# Substitutions in a minibinder against a Bacteroidota dehydrogenase

The target was a dehydrogenase from Bacteroidota, possibly a single domain of it.

Target sequence: MKTKKNLILTIAFLAIQITNAQTDLELITTTLNDYIEGTANGNPDKLKKAFHPDFNLYTITSDSLWIRSGREYISNVKKGEKNNRIGRIISIDYEKDAAIAKAEIIIPNWRIFTDYFLLLKYKGEWKIVHKSYTWREYPKSEK

Starting binder: ERKRFQFEIVKDNEDFIFIKAYAGGLGLLLLQDKKEYKMKIAVIPEEEAKKMSDEELLELVLKK

Folding the sequences together gives this model.
């Protein structure tokens, strides 16, 4: 049984949500979510949206600074492949057109990454311009 | 004006993780589904969110 009044109210509510101005908080969170969902669901278009074209990611491995471009990172994403990873935003700190954010990316039975993002508002859009990261082993279960 | 959001875990189970943060008169509610890897986002006035239980906040974000 369909209630046409409920559908009309739902559409009007969605239209109101669309016409409301988005805050910088919502925009930053959406960009971070594009990264999280893009990596979890194999969606390079979401990653391309989240990253500034000059984005790089950085970590220390084997006592060396390891750098990957955003383009290289995206090229290695397997389209449509769901990955067993859970993203959790820990903090967002922003002022004017600059932001820092911290998140955990949990991959069960492998690693928990801690990601530190720098974002800038570029031509009206919030873009990730830098990610530094580290990791710890995912806790092992006892049998 | 600097705005700083520190998220707390409201609920974390096999199906989802639900986190919230309040700052600058805003409440940000985030729910990530662990099976579809989608995130639901709700922004509400801080004063309205403080009148709601965690269960009411969860129901609000689940409808997004």
């Amino acid at each position: 049984m369909k209630t046409k009044k409920n559908l009309i109210l739902t559409i009007a509510f969605l239209a109101i949500q669309i016409t409301n101005a988005q805050t910088d908080l919502e925009l930053i969170t959406t960009t971070l979510n594009d990264y999280i969902e893009g990596t979890a669901n194999g969606n390079p278009d979401k990653l391309k949206k989240a990253f500034h074209p000059d984005f790089n990611l950085y970590t220390i491995t084997s006592d060396s600074l390891w750098i990957r471009s955003g383009r290289e990172y995206i090229s290695n994403v397997k389209k449509g492949e769901k990955n067993n990873r859970i993203g959790r935003i820990i903090s967002i700190d922003y002022e004017k057109d600059a932001a820092i954010a911290k998140a955990e990316i949990i991959i069960p039975n492998w690693r928990i990454f801690t990601d530190y993002f720098l974002l800038l508002k570029y031509k009206g859009e919030w873009k990730i311009v830098h990610k530094s990261y580290t990791w710890r082993e995912y806790p092992k279960s006892e049998k | 004006e600097r705005k700083r959001f520190q998220f707390e875990i409201v609920k974390d189970n096999e199906d989802f993780i639900f986190i919230k943060a309040y700052a600058g008169g805003l409440g940000l509610l985030l729910l990530q589904d662990k099976k579809e890897y989608k995130m639901k986002i709700a922004v509400i006035p801080e004063e309205e969110a403080k009148k709601m239980s965690d269960e009411e906040l969860l129901e609000l974000v689940l409808k997004k």

All structures and binding effects described here were inferred by computation rather than observed.

## Trial 1: Q32Y

For the binder in complex with the target, Q32Y was predicted to be a strongly affinity-enhancing change. In the binder's fourth strand, Gln32 had rested against target Gly87 and hydrogen-bonded to its backbone. Tyr32 instead lay against target Ile36, Arg85 and Ile86 and bonded to the Arg85 backbone. Its ring probably buried more surface while preserving a polar anchor. Although binder Glu36 lost its salt bridge to target Lys82, this variant became the baseline.

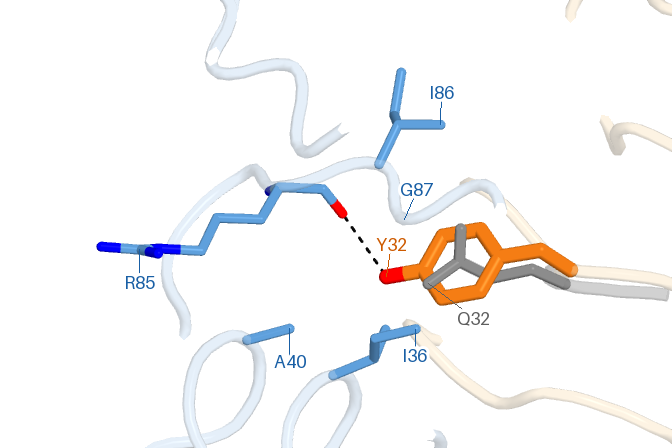
Q32Y near target Ile36, Arg85, Ile86 and Gly87, with the old side chain gray, the new one orange and target residues blue. Each close-up shows one of several predicted models, with close polar atoms joined by dashes; the text follows the consensus of the predictions, so the two can differ.

## Trial 2: K3L

The K3L variant's predicted engagement with the target faded sharply. Lys3, in the binder's first strand, had leaned on target Tyr94 and paired with it backbone to backbone. The leucine variant could not be placed reliably, leaving the cause unclear, and Lys3 stayed.

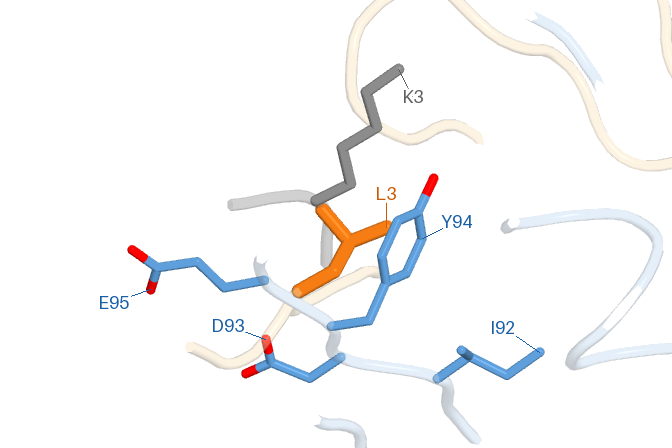
K3L laid onto the baseline pose, near target Asp93, Tyr94 and Glu95.

## Trial 3: Y32S

Variant Y32S, modelled against the target, showed a large loss in affinity. Serine hydrogen-bonded to the backbone of target Gly87, as glutamine had, but gave up the contacts with Ile36, Arg85 and Ile86. A hydroxyl on so short a side chain apparently could not replace tyrosine, which was kept.

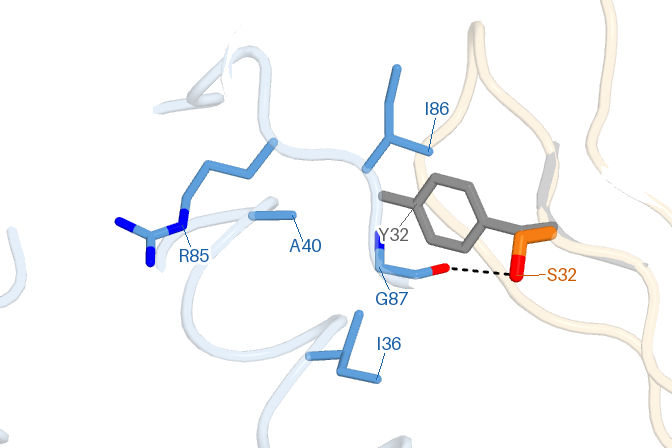
Y32S beside target Ile36, Arg85, Ile86 and Gly87.

## Trial 4: Y32T

In the computed complex, Y32T was a strongly affinity-reducing substitution. Threonine only grazed target Gly87, and the tyrosine's packing and hydrogen bond were gone. Threonine generally suits strands, but it probably lacked the reach needed here. Binder Glu36 regained its salt bridge to target Lys82 without rescuing the variant, and the baseline stood.

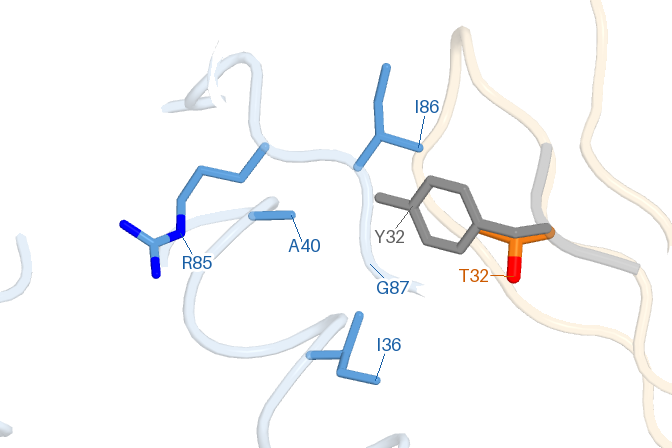
Y32T with target Ile36, Arg85 and Gly87.

## Trial 5: Q6R

With Q6R, engagement with the target was expected to weaken. Gln6, in the binder's first strand, had hydrogen-bonded to the backbone of target Ile90, whereas arginine merely brushed Ile90 and Ser91. Losing that bond plausibly explained the decline, and Gln6 was retained.

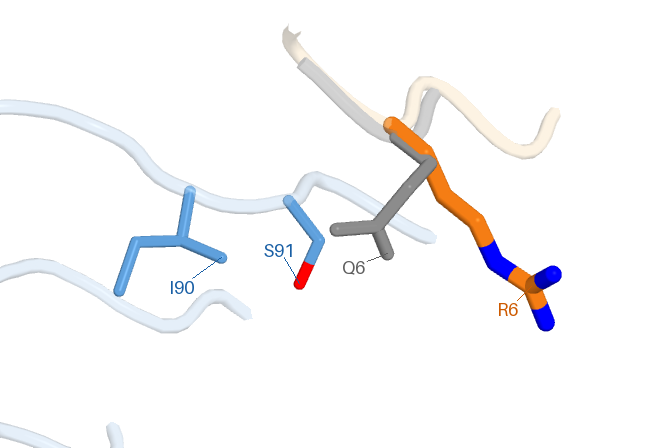
Q6R next to target Ile90 and Ser91.

## Trial 6: K3T

Variant K3T brought a predicted loss in affinity. Threonine preserved both the backbone hydrogen bond and the packing that lysine had made with target Tyr94, so the contacts did not explain the result. The substitution was dropped.

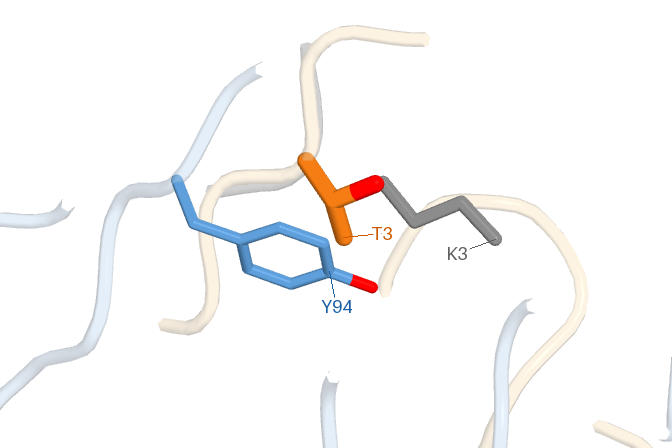
K3T beside target Tyr94.

## Trial 7: Y32L

Y32L was computed to reduce the binder's affinity greatly. Leucine settled against target Gly87 instead of spanning Ile36, Arg85 and Ile86, and its side chain could offer no hydrogen bond. Hydrophobic character alone seemed insufficient at this site, and Tyr32 remained.

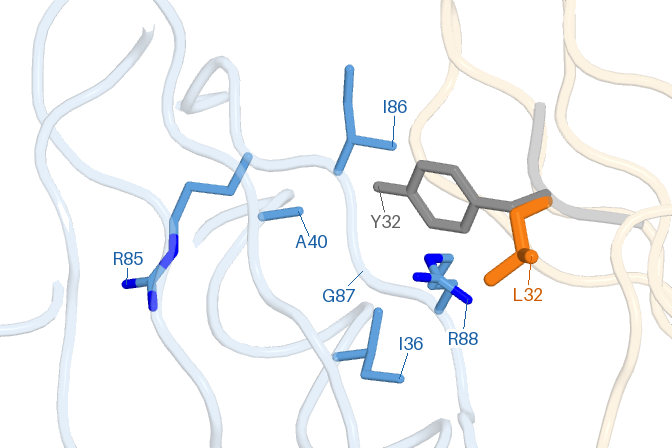
Y32L among target Ile36, Arg85, Ile86, Gly87 and Arg88.

## Trial 8: F5N

The F5N variant's modelled engagement fell steeply. Phe5, in the binder's first strand, had touched target Leu25 and Tyr94 and shared a backbone hydrogen bond with Ile92. No dependable arrangement emerged with asparagine. This polar residue is a poor strand former and may have unsettled the backbone pairing. The baseline was unchanged.

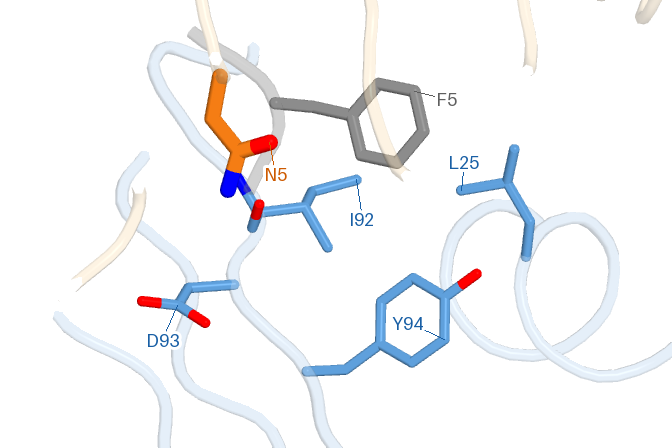
F5N laid onto the baseline pose, near target Leu25, Ile92 and Tyr94.

## Trial 9: F7M

For variant F7M, the prediction was a large loss in affinity. Phe7, in the loop after the binder's first strand, had covered target residues Ile89 through Ile92 and bonded to Ile90 backbone to backbone. Flexible methionine may have fitted this surface poorly, but its complex was too uncertain to tell. It was not carried forward.

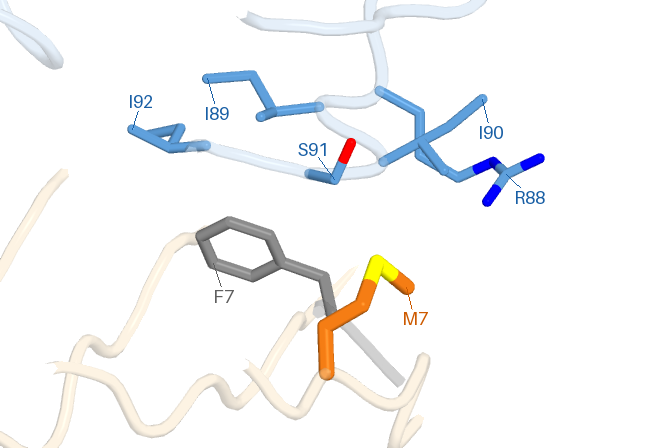
F7M laid onto the baseline pose, along target Arg88 through Ile92.

## Trial 10: E1R

E1R was predicted to be a strongly affinity-reducing change. At the binder's amino terminus, Glu1 had made only glancing contact with target Tyr94, Glu95 and Lys96. The charge-reversed variant had no trustworthy placement, and those faint contacts did not account for so large an effect. Glu1 stayed.

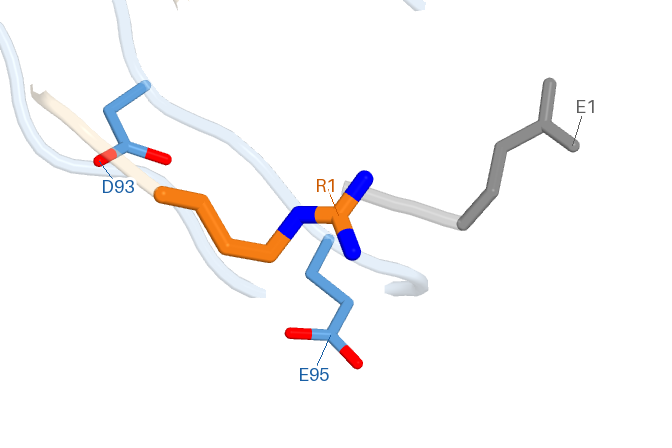
E1R laid onto the baseline pose, near target Asp93 and Glu95.

## Trial 11: Y32F

The Y32F variant's engagement with the target was predicted to fade. Phenylalanine still met target Ile36 and Ile86 but lost both the packing and the hydrogen bond with Arg85. The penalty was milder than with serine, threonine or leucine, suggesting that the ring supplied part of the benefit and the hydroxyl added to it. The baseline kept tyrosine.

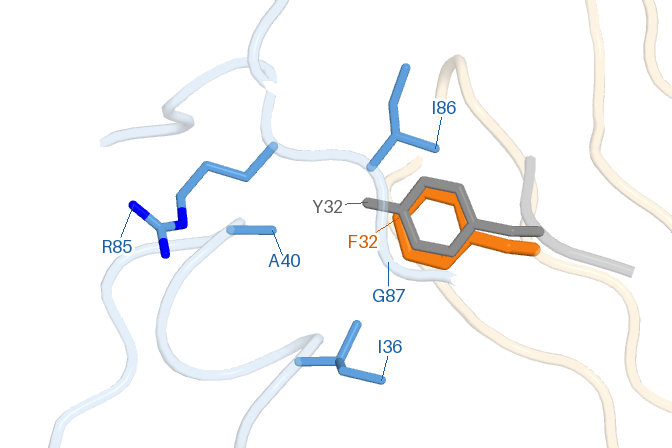
Y32F beside target Ile36, Arg85 and Ile86.

## Trial 12: F5A

Variant F5A, modelled against the target, showed essentially no change in affinity. Alanine gave up the ring's contacts with target Leu25 and Tyr94 but held the backbone hydrogen bond to Ile92. Set beside F5N, this suggested that backbone pairing mattered more than bulk, and that a small nonpolar side chain could support it. With no clear gain, Phe5 remained.

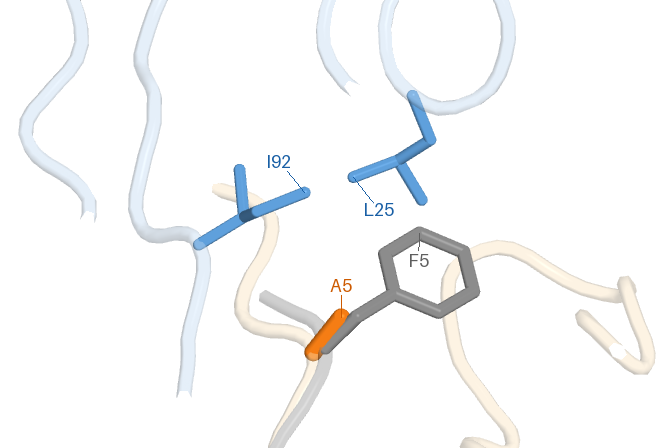
F5A near target Leu25 and Ile92, with the baseline binder laid onto the new pose.

## Trial 13: Y37I

In the computed complex, Y37I lowered affinity substantially. Tyr37, in the binder's fifth strand, had lain against target Ala40, Lys82 and Asn84, with a backbone hydrogen bond to Asn41. Isoleucine kept most of this and also pressed on Asn41, but no longer reached Asn84. The shorter, branched side chain probably covered this patch less well, and it was set aside.

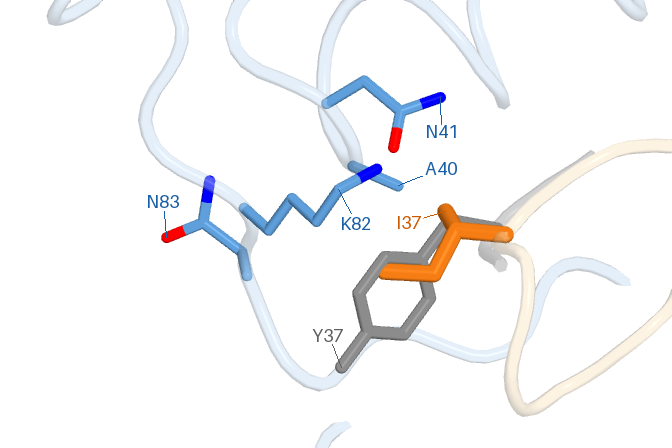
Y37I near target Ala40, Asn41 and Lys82, with the baseline binder laid onto the new pose.

## Trial 14: K3D

With K3D, predicted engagement dropped sharply. Aspartate retained lysine's contacts with target Tyr94 and even added a hydrogen bond to it. Elsewhere, binder Ile19 lost contact with target Arg88, and binder Tyr32 no longer packed against target Arg85. A negative charge near target Asp93 and Glu95, or aspartate's low strand propensity, may have outweighed the new bond. The baseline held.

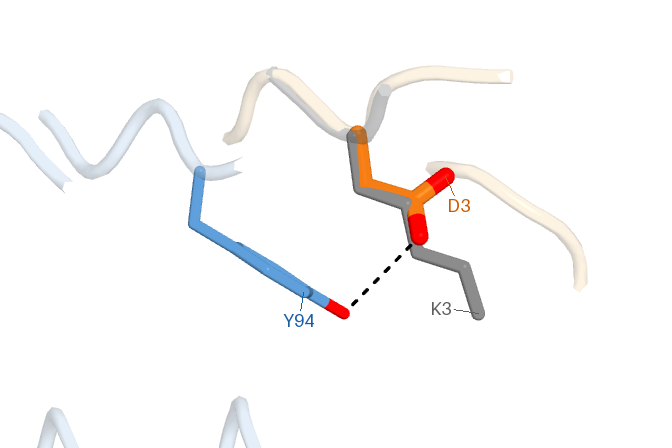
K3D next to target Tyr94.

## Trial 15: K3A

Variant K3A showed about the same computed affinity as the baseline. Alanine maintained the packing and backbone pairing with target Tyr94, and binder Glu1 gained a backbone hydrogen bond with target Lys96. Lysine's charge therefore seemed dispensable, and leucine, threonine and aspartate had probably brought liabilities of their own. Lys3 was kept.

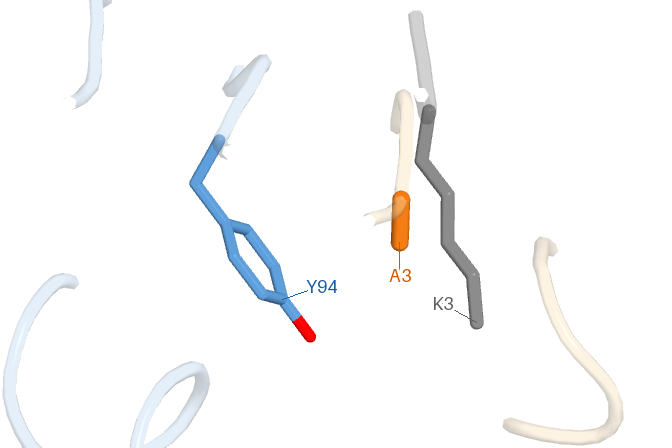
K3A with target Tyr94.

## Trial 16: L28H

L28H was expected to be a strongly affinity-reducing substitution. Leu28, in the binder's fourth strand, had sat against Leu25 and Thr29 on a target helix. Histidine touched both and added a hydrogen bond to Thr29, while binder Leu26 lost contact with target Leu25. Burying a polar ring there may have cost more than the bond returned, and Leu28 stayed.

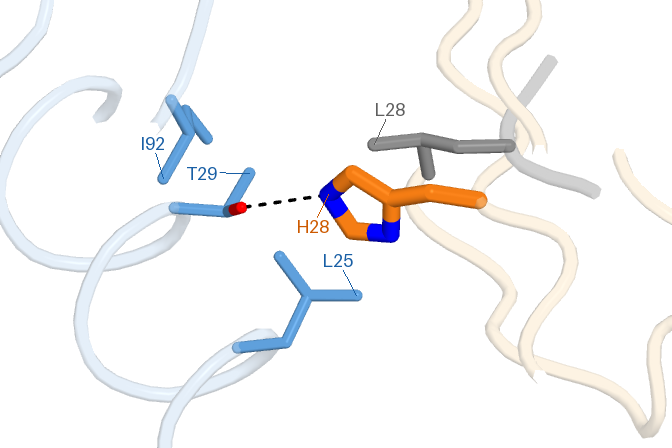
L28H among target Leu25, Thr29 and Ile92.

## Trial 17: E36H

The E36H variant's modelled engagement remained roughly steady. In this binder loop, glutamate and histidine alike only skimmed target Asn41. The salt bridge to target Lys82 was already absent from the baseline, so there was presumably little to lose. The substitution was not adopted.

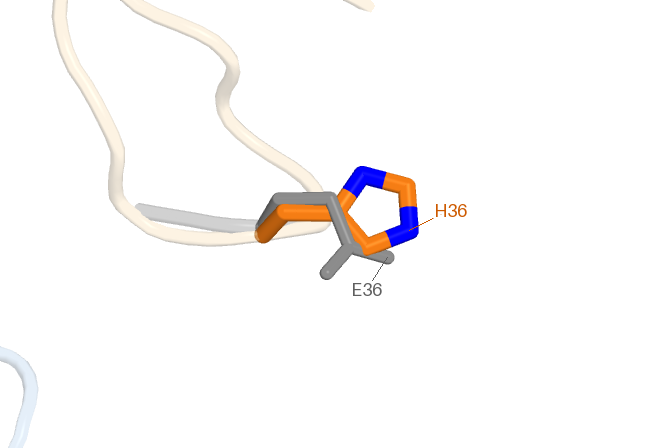
E36H, with no target residue close enough to be drawn.

## Trial 18: F7L

Variant F7L, modelled against the target, showed a gain in affinity. Leucine kept the packing with target Ile89 and Ile90 and the backbone bond to Ile90, but shed the contacts with Ser91 and Ile92. Binder Ile19 also lost contact with target Arg88 and Ile89. These losses did not explain the gain, although compact, branched leucine may have fitted better than phenylalanine or methionine. This variant became the baseline.

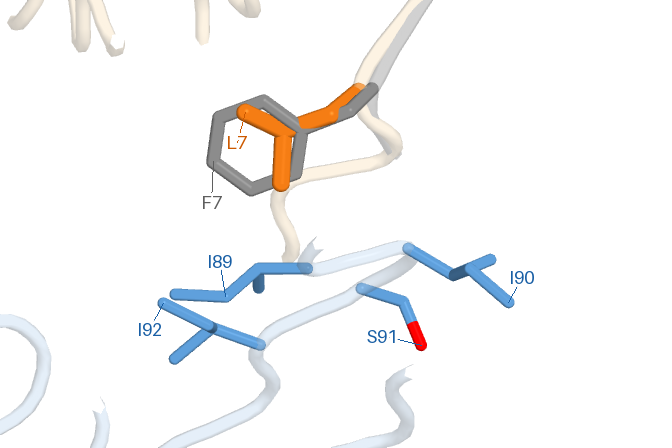
F7L beside target Ile89, Ile90, Ser91 and Ile92.

## The resulting design: F7L/Q32Y

The best design overall carried F7L/Q32Y and was predicted to bind far better than the starting binder, with a confidently modelled interface.

Final binder: ERKRFQLEIVKDNEDFIFIKAYAGGLGLLLLYDKKEYKMKIAVIPEEEAKKMSDEELLELVLKK

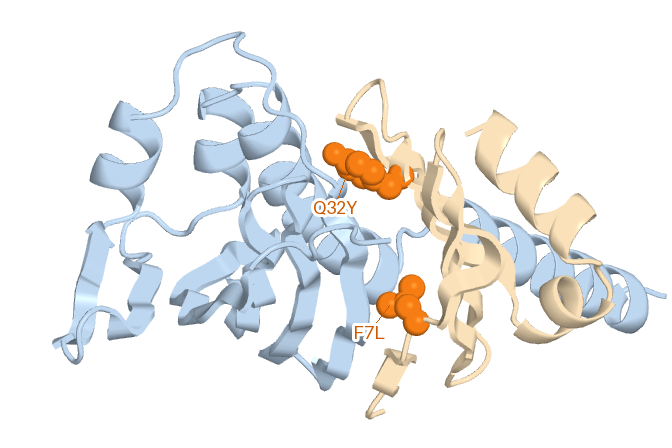
The whole final complex, with the target pale blue, the binder pale orange and the F7L/Q32Y side chains as orange spheres.

## What this target wanted from a binder

The predictions favored tyrosine at binder position 32, with a ring to cover target Ile36 and Ile86 and a hydroxyl to reach the Arg85 backbone. They also favored tyrosine over isoleucine at binder position 37, and nonpolar leucine over histidine at position 28, facing target Leu25.

Binder positions 3, 5 and 7 carried the backbone pairing with target Tyr94, Ile92 and Ile90. Here the predictions favored lysine or alanine at 3, phenylalanine or alanine at 5, and leucine at 7, along with a hydrogen-bonding glutamine at 6. Peripheral position 36 accepted either glutamate or histidine.

The binder substitutions to avoid, by the same predictions, were non-aromatic residues at 32, arginine at 1 or 6, asparagine at 5, methionine at 7, and leucine, threonine or aspartate at 3. An added hydrogen bond was no assurance of better predicted affinity, as K3D and L28H showed.